User: The target is a macrolide ABC transporter ATP-binding protein.

Target sequence: MIELKGVKKIYQMDHVKVAALRGIDLKIEEGEYVAIMGPSGSGKSTLMHIIGCLDRPTEGLYIFRNTPVHELTEEKLAEIRRDRVGFVFQNFNLLPRITARENVELPMIYKGIKAKERHQRAVELLRKVGLGARVNHKPTELSGGERQRVAIARALANEPDIILADEPTGNLDTKTEEEILKIFDQLWDEGKTIIVVTHDPEVAAHAKRIIHIRDGKIVD

Starting nanobody sequence: EVQLVESGGGLVKPGGSLRLSCAASGFSISNYIMAWFRQAPGKEREFVSAITPGGRTDYVDSVKGRFTISRDNAKNSLYLQMNSLRAEDTAVYYCAAFLLRGGLITEIEYWGQGTLVTVSS

In silico complex, binder last:
Amino acid sequence: MIELKGVKKIYQMDHVKVAALRGIDLKIEEGEYVAIMGPSGSGKSTLMHIIGCLDRPTEGLYIFRNTPVHELTEEKLAEIRRDRVGFVFQNFNLLPRITARENVELPMIYKGIKAKERHQRAVELLRKVGLGARVNHKPTELSGGERQRVAIARALANEPDIILADEPTGNLDTKTEEEILKIFDQLWDEGKTIIVVTHDPEVAAHAKRIIHIRDGKIVD
Amino acid sequence: EVQLVESGGGLVKPGGSLRLSCAASGFSISNYIMAWFRQAPGKEREFVSAITPGGRTDYVDSVKGRFTISRDNAKNSLYLQMNSLRAEDTAVYYCAAFLLRGGLITEIEYWGQGTLVTVSS
Repeated sequence: MIELKGVKKIYQMDHVKVAALRGIDLKIEEGEYVAIMGPSGSGKSTLMHIIGCLDRPTEGLYIFRNTPVHELTEEKLAEIRRDRVGFVFQNFNLLPRITARENVELPMIYKGIKAKERHQRAVELLRKVGLGARVNHKPTELSGGERQRVAIARALANEPDIILADEPTGNLDTKTEEEILKIFDQLWDEGKTIIVVTHDPEVAAHAKRIIHIRDGKIVD
Repeated sequence: EVQLVESGGGLVKPGGSLRLSCAASGFSISNYIMAWFRQAPGKEREFVSAITPGGRTDYVDSVKGRFTISRDNAKNSLYLQMNSLRAEDTAVYYCAAFLLRGGLITEIEYWGQGTLVTVSS
């Protein structure tokens, strides 16, 4: 569960302060499928980064499963990212010189999962997303849809509490987009908590709850 | 300029030992997962061993108990001590570095050019 109370994010740029988030109050329950919608420059990516523990709030409270994230050290934030958050990005963020299976294994190496276990789990996850025949392919040998399937499998590798997706279909054609969104629907049916950041209403329509953000604030 | 340069390869008899070194320049290895991969003639490149920034190690089953990975952040170097070498260990060995920030994979991977290890009578 995620709870934000009065969350602000202010960047200092020389002599100018830029308020990317201007007081966010938000609560997301376990098992929700939430879309955060807004135009470019709305603060949706900043909000996603705070939720994902990639950045911390300047002001306000962020509680993640009874942990006051806003007070944590960088080391503890890294542990939450490692153990509790799975990321899916528009540009995939796959390492091109290792295989799909090895991309899925890397977060597990960081967590300390041994080679035999992580190999078996990576293959299982790749089968789950429909890539059982391509586990040894490199990202350069995969389509955009297949690359995103690898990224989803990698996001699941450490059994996270939330899956956080930033424009997950933004580089995909319409047919492939629907296939990827069906995978998120299936993950939600299995009880996963899913947060999607998007500007696309058709992507947001897959979520069960849509949150609109504009000029650093949630709007009705 | 980022470089990983392997050394220490050569010809060794079965049962012998070699120590591979990988010197990094242009970046600090302190925050990287450092790894050894190998590629035997006609085969796909395979994982051999890895060491995390925190010092946790891991090995493919076929080398456990025979190979030891280590890092020296002060010398910006990675090592692989290879004991009880077998003919099937013959391969080009590659040093690799992967940046992971708290489970977030960045698009940073670095690779060396490789060093040849030949295990033969």

Model: All structures and changes in binding here are computed, not measured.

User: What are Tyr59 to His and Thr106 to Tyr in the binder likely to do to binding?

Model: Likely diminish it, so the starting design remains the running best. Position 59 in CDR2 only grazes target Ala115 with either side chain. Position 106 in CDR3 loses its faint touch on target Leu95, and binder Arg56 comes off target Gly112. These small losses don't single out either substitution.

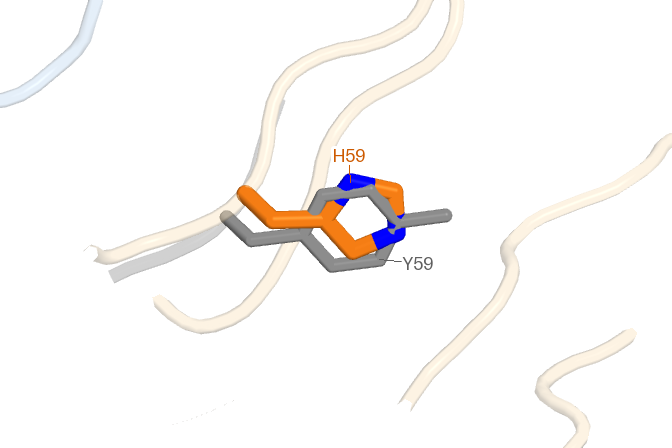
Tyr59 to His, with the old side chain gray and the new one orange; target residues, blue in close-ups, are too distant to appear here. Here and below, any dashes link polar atoms that lie close in one sampled model; a bond that most other predictions lack is treated as absent in the text.

User: What do Arg56 to Glu and Ile105 to Glu do to the strength of the complex?

Model: They are predicted to weaken it greatly, leaving no reliable binding pose. In the running best, Arg56 in CDR2 hydrogen-bonds to the backbone of target Tyr110, while Ile105 in CDR3 rests against target Leu95, Leu106, Pro107 and Arg154. Burying a carboxylate in that mostly nonpolar patch is plausibly costly.

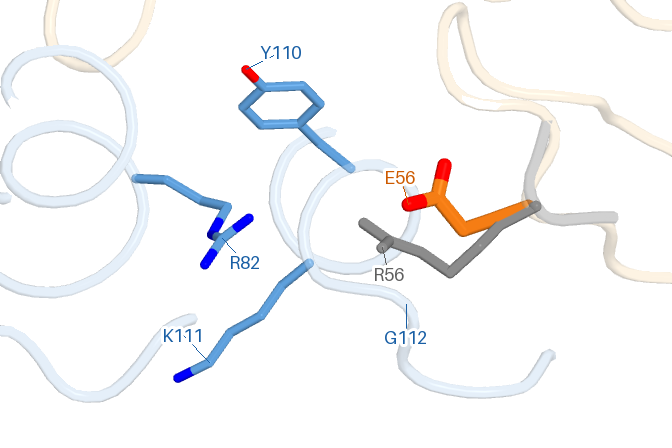
Arg56 to Glu, overlaid on the earlier pose, with target Arg82, Tyr110, Lys111 and Gly112.

User: Say whether Gly102 to Ile with Thr106 to Val hurts or helps binding.

Model: The pair is predicted to hurt badly, and the binder can't be placed with confidence. Gly102 in CDR3 makes a backbone-to-backbone hydrogen bond with target Arg82, and a beta-branched residue might distort that stretch. The valine could also contribute.

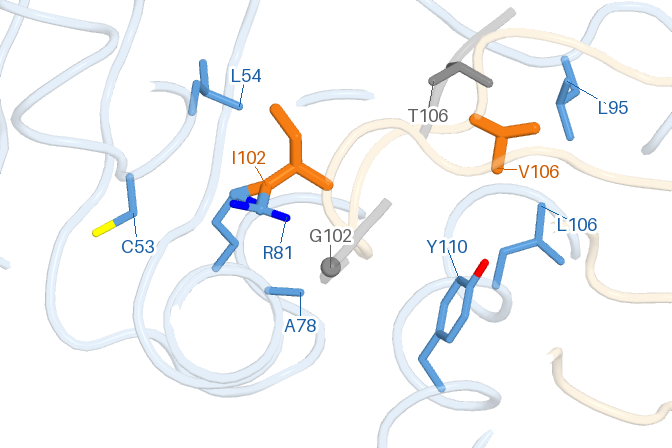
Gly102 to Ile and Thr106 to Val, with target Leu54, Arg81, Leu95 and Leu106.

User: What's Leu104 to Arg likely to do to binding?

Model: Likely diminish it sharply, with no convincing complex modelled. Leu104 in CDR3 nestles against target Leu54, Phe87 and Phe89, a hydrophobic cluster that probably can't compensate for stripping water from a charged group.

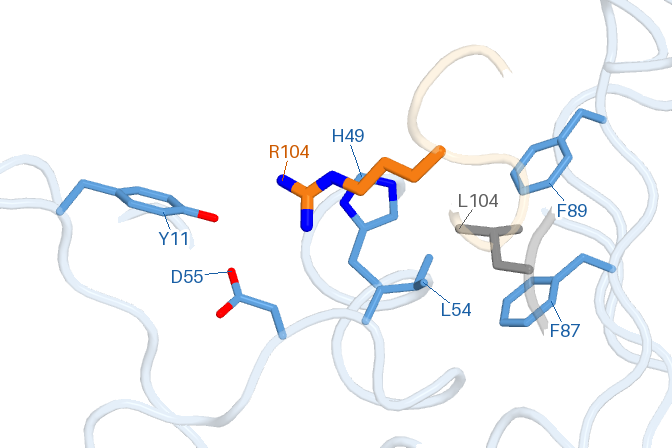
Leu104 to Arg, overlaid on the earlier pose, with target Leu54, Phe87 and Phe89.

User: What do Ile105 to Asp and Glu107 to Ile do to the strength of the complex?

Model: They are expected to weaken it severely, and no dependable pose emerges. An acid again replaces the binder's nonpolar Ile105, suggesting the same burial problem, although replacing Glu107, which lies against target Asn93, may matter too.

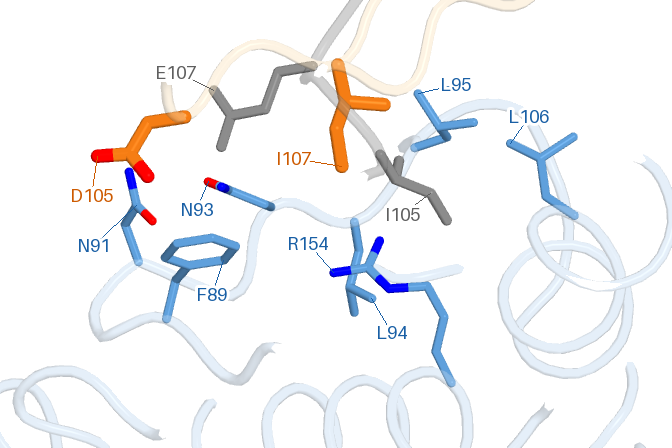
Ile105 to Asp and Glu107 to Ile, with target Phe89, Asn93, Leu95 and Arg154.

User: Does Ile108 to Lys hurt or help binding?

Model: It helps in the prediction, and this variant becomes the running best. Either residue at this CDR3 position merely brushes target Leu95, so the contacts don't explain the gain.

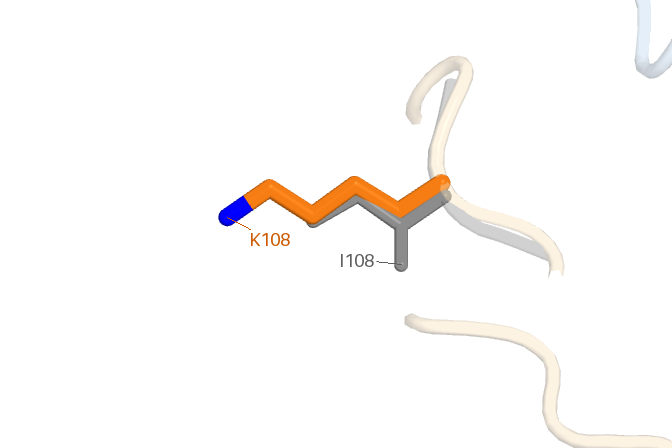
Ile108 to Lys, with no target residue near enough to be drawn.

User: What are Asp58 to Trp and Ile105 to Trp likely to do to binding?

Model: Likely diminish it greatly, with no trustworthy pose. Asp58 in CDR2 touches target Lys114, hydrogen-bonds to the Ala115 backbone and forms a salt bridge with Arg118. Tryptophan can't keep that bridge, and its large rings may crowd the interface at either position.

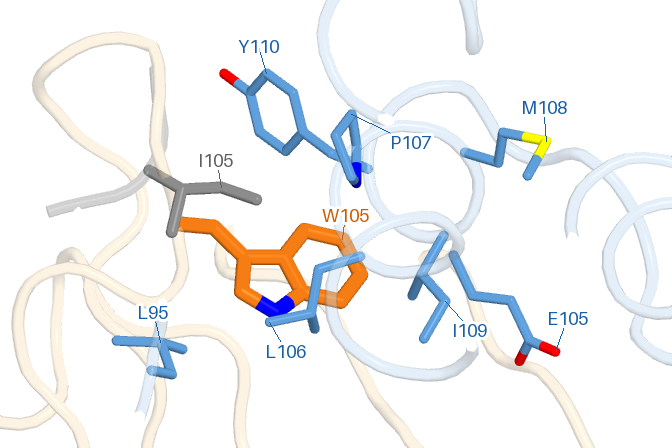
Ile105 to Trp, overlaid on the earlier pose, with target Leu95, Leu106, Pro107 and Tyr110.

User: What do Gly102 to Phe and Leu104 to Val do to the strength of the complex?

Model: They are predicted to strengthen it, and both join Lys108 in the running best. Phe102 lies against target Leu54 and Arg81, and its backbone bonds to Arg81 instead of Arg82. Val104 keeps target Phe87 but trades Leu54 and Phe89 for Arg81.

Binder Ile105 shifts from target Leu95 and Leu106 onto Leu54 and Phe89, binder Arg101 loses its bond to target Arg81, and framework Phe47 gains target Ala115. The benefit may come from this repacking as a whole.

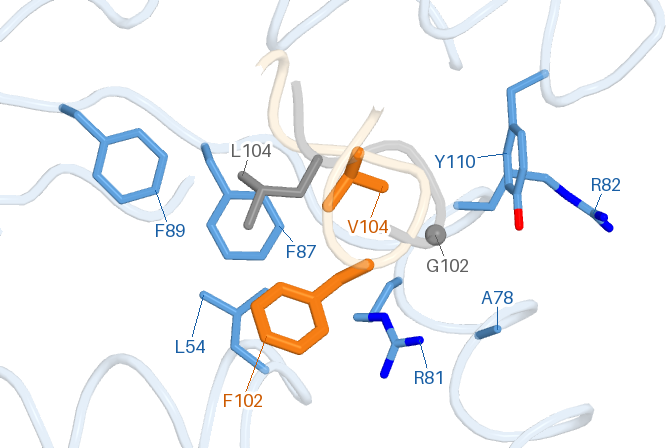
Gly102 to Phe and Leu104 to Val, with target Leu54, Arg81, Phe87 and Phe89.

User: Say whether Thr106 to Tyr with Glu109 to Leu hurts or helps binding.

Model: It hurts predicted binding badly, leaving the pose uncertain. In the running best, Thr106 now sits against target Leu95 and Leu106 and hydrogen-bonds to Arg154 and the Asn93 backbone, so tyrosine may be too bulky. Leucine also can't reproduce the hydrogen bond from Glu109 in CDR3 to the backbone of target Arg97.

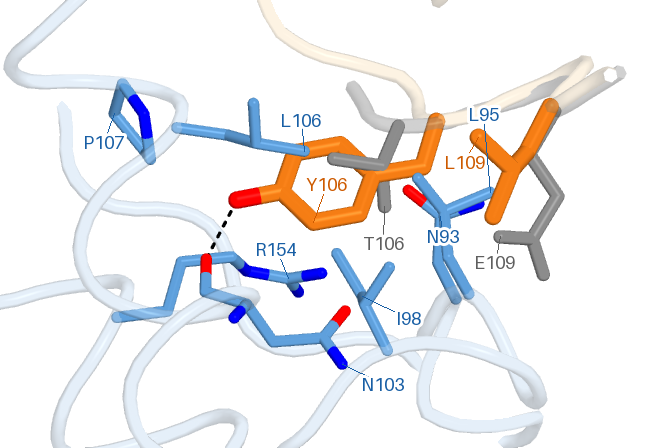
Thr106 to Tyr and Glu109 to Leu, with target Asn93, Leu95, Leu106 and Arg154.

User: What's Glu109 to Asp likely to do to binding?

Model: Likely diminish it greatly. Aspartate still touches target Leu95 and Arg97 but loses the bond to the Arg97 backbone, and a new backbone bond from binder Thr106 to target Asn93 doesn't compensate. With charge unchanged, reach appears to be what matters.

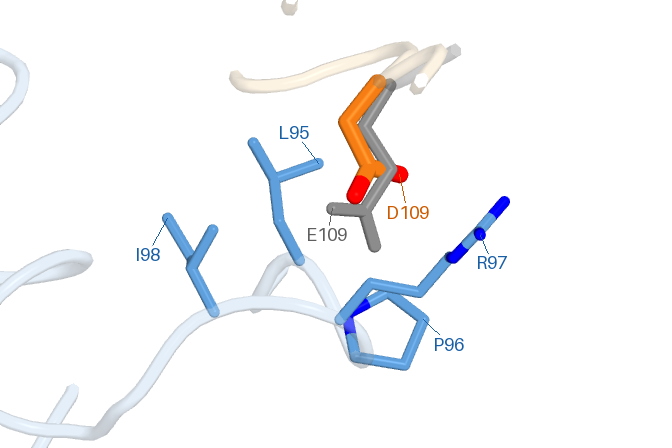
Glu109 to Asp, with target Leu95, Pro96, Arg97 and Ile98.

User: What do Ala50 to Leu and Arg56 to Lys do to the strength of the complex?

Model: They are computed to weaken it greatly, with no reliable pose. Ala50 in CDR2 grazes target Ile109, and binder Arg56 leans on target Gly112. Lysine keeps the charge, so crowding by leucine is a reasonable but unproven explanation.

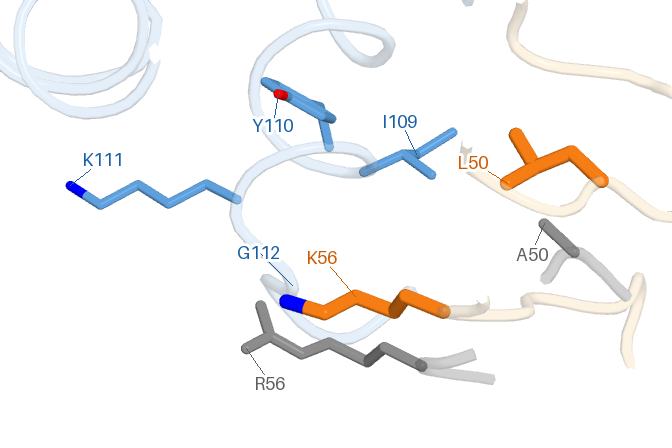
Ala50 to Leu and Arg56 to Lys, with target Ile109, Tyr110, Lys111 and Gly112.

User: Do Arg56 to Ile and Val104 to Leu hurt or help binding?

Model: Neither, by the prediction, so the running best stands. Ile56 keeps only a faint touch on target Gly112, while Leu104 meets target Arg81 and Phe87 as valine does. Either aliphatic residue seems to serve at 104.

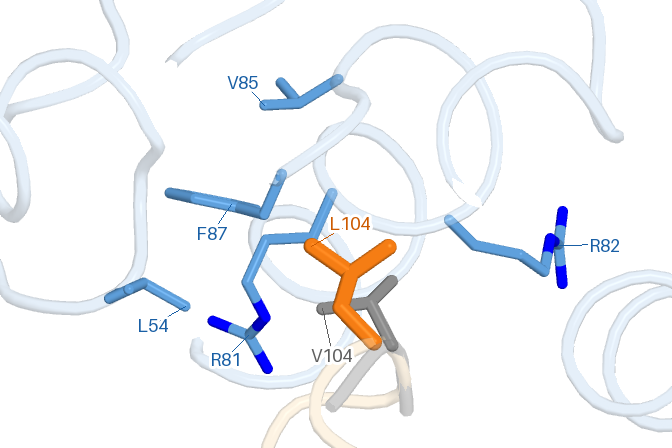
Val104 to Leu, with target Leu54, Arg81 and Phe87.

User: What's Gly103 to Ala likely to do to binding?

Model: Likely nothing, so glycine stays. This CDR3 position goes from skimming target Tyr110 to resting against it and Arg82, but the added contact brings no clear predicted gain.

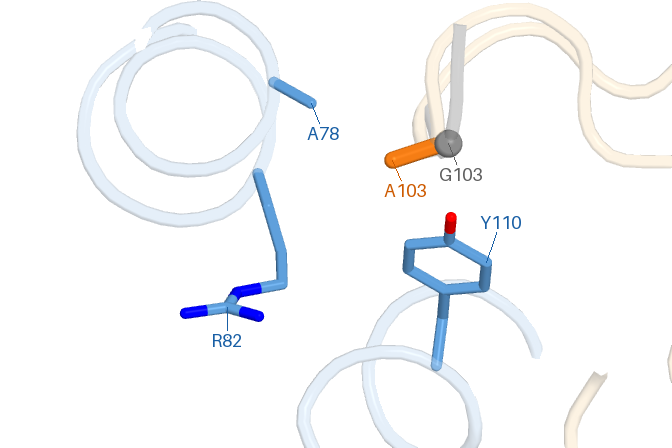
Gly103 to Ala, with target Ala78, Arg82 and Tyr110.

User: What does Ile33 to Tyr do to the strength of the complex?

Model: It is expected to weaken it drastically, and no credible pose remains. Ile33 in CDR1 fits against target Ile109 and Tyr110, where a longer, rigid aromatic side chain probably lacks room.

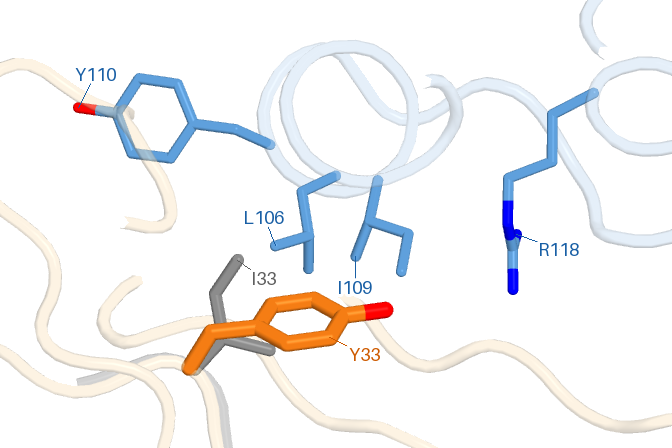
Ile33 to Tyr, overlaid on the earlier pose, with target Leu106, Ile109, Tyr110 and Arg118.

User: Say whether Arg56 to Glu alone hurts or helps binding.

Model: Neither, as modelled, and arginine stays. Glutamate exchanges contact with target Gly112 for a salt bridge to Lys114. This tolerance points to Ile105 to Glu as the trouble in their earlier pairing, though the surrounding design has since changed.

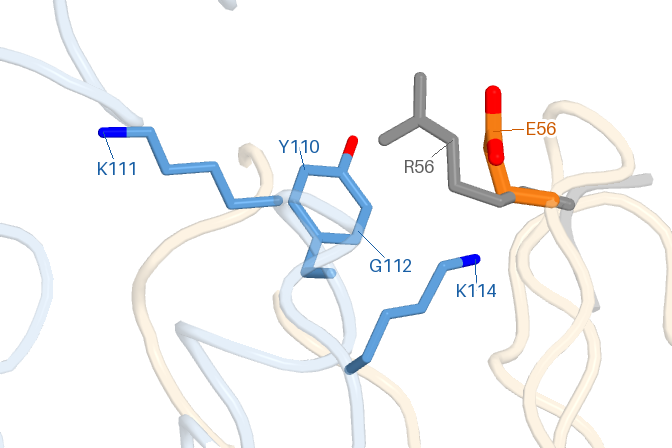
Arg56 to Glu, with target Tyr110, Lys111, Gly112 and Lys114.

User: What's Lys108 to Gln likely to do to binding?

Model: Likely diminish it, so lysine is kept. Both residues hardly reach target Leu95. Lysine's edge over glutamine and isoleucine may involve its charge, but no contact accounts for it.

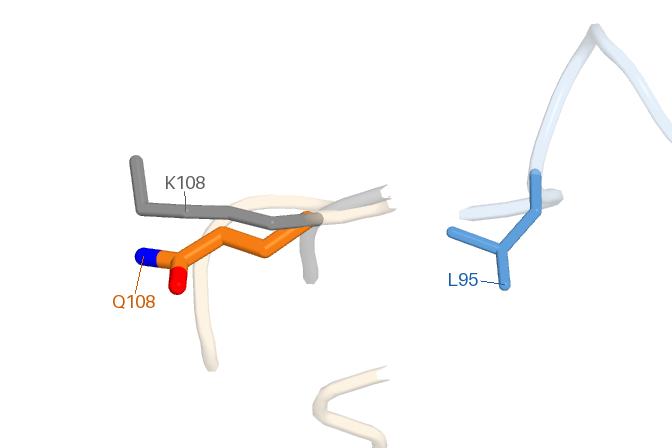
Lys108 to Gln, with target Leu95.

User: What do Asp58 to Ser and Thr106 to Pro do to the strength of the complex?

Model: They are predicted to strengthen it greatly, and both enter the running best. Ser58 hydrogen-bonds to target Arg118, giving up the salt bridge and the contacts with Lys114 and Ala115. Pro106 loses threonine's hydrogen bonds but fits against target Asn93, Leu95, Leu106 and Arg154. Binder Ile105 gains target Asn93, while framework Lys64 comes near the like-charged target Lys114.

Proline may stiffen CDR3 in its bound shape, but neither substitution appears alone, so the gain belongs to the pair.

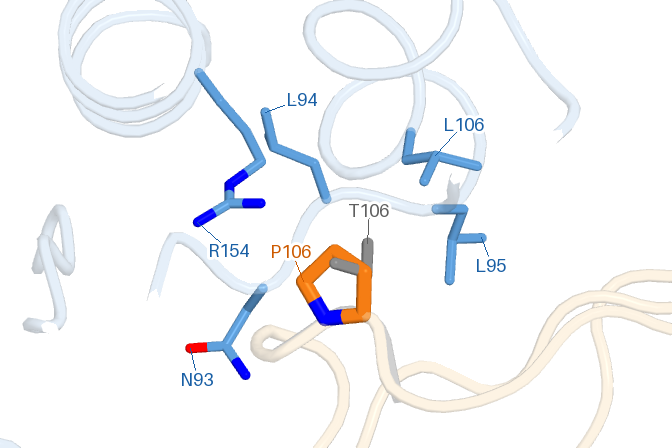
Thr106 to Pro, with target Asn93, Leu95, Leu106 and Arg154.

User: Which design is best overall?

Model: The one carrying Asp58 to Ser, Gly102 to Phe, Leu104 to Val, Thr106 to Pro and Ile108 to Lys. It is predicted to bind far better than the start, with a confidently modelled interface.

Final sequence: EVQLVESGGGLVKPGGSLRLSCAASGFSISNYIMAWFRQAPGKEREFVSAITPGGRTSYVDSVKGRFTISRDNAKNSLYLQMNSLRAEDTAVYYCAAFLLRFGVIPEKEYWGQGTLVTVSS

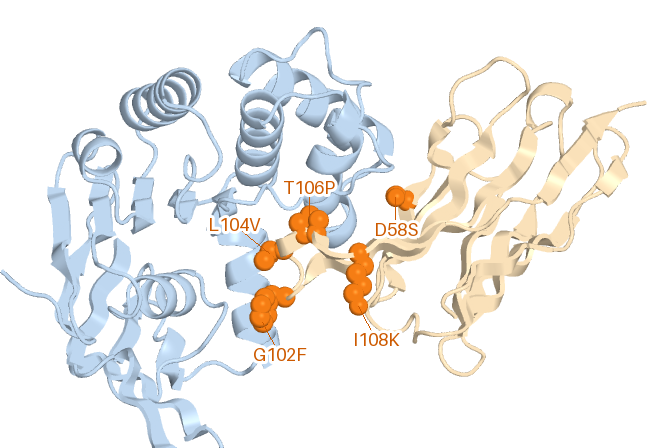
The final complex, with the target pale blue, the binder pale orange and the substituted side chains as orange spheres.

User: What does this target want from a binder?

Model: The predictions favor a largely nonpolar CDR3 face covering two patches. Binder Phe102, valine or leucine at 104, and Ile105 cover target Leu54, Arg81, Phe87 and Phe89. Binder Phe98, Leu100 and a compact Pro106 cover the area around target Leu95 and Leu106. On the flanks, binder Ile33 meets target Ile109 and Tyr110, and framework Trp111 meets target Arg97 and Ile98.

Among the binder's polar residues, they favor glutamate at 109, long enough to reach the target's Arg97 backbone, lysine at 108, and serine at 58 when paired with Pro106. Position 56 is permissive, and 103 accepts alanine.

They argue against arginine at binder position 104, tyrosine at 33 and a shorter acid at 109. On the less certain evidence of paired substitutions, they also disfavor acids or tryptophan at 105, tyrosine at 106, isoleucine at 102 and added bulk at 50 or 58.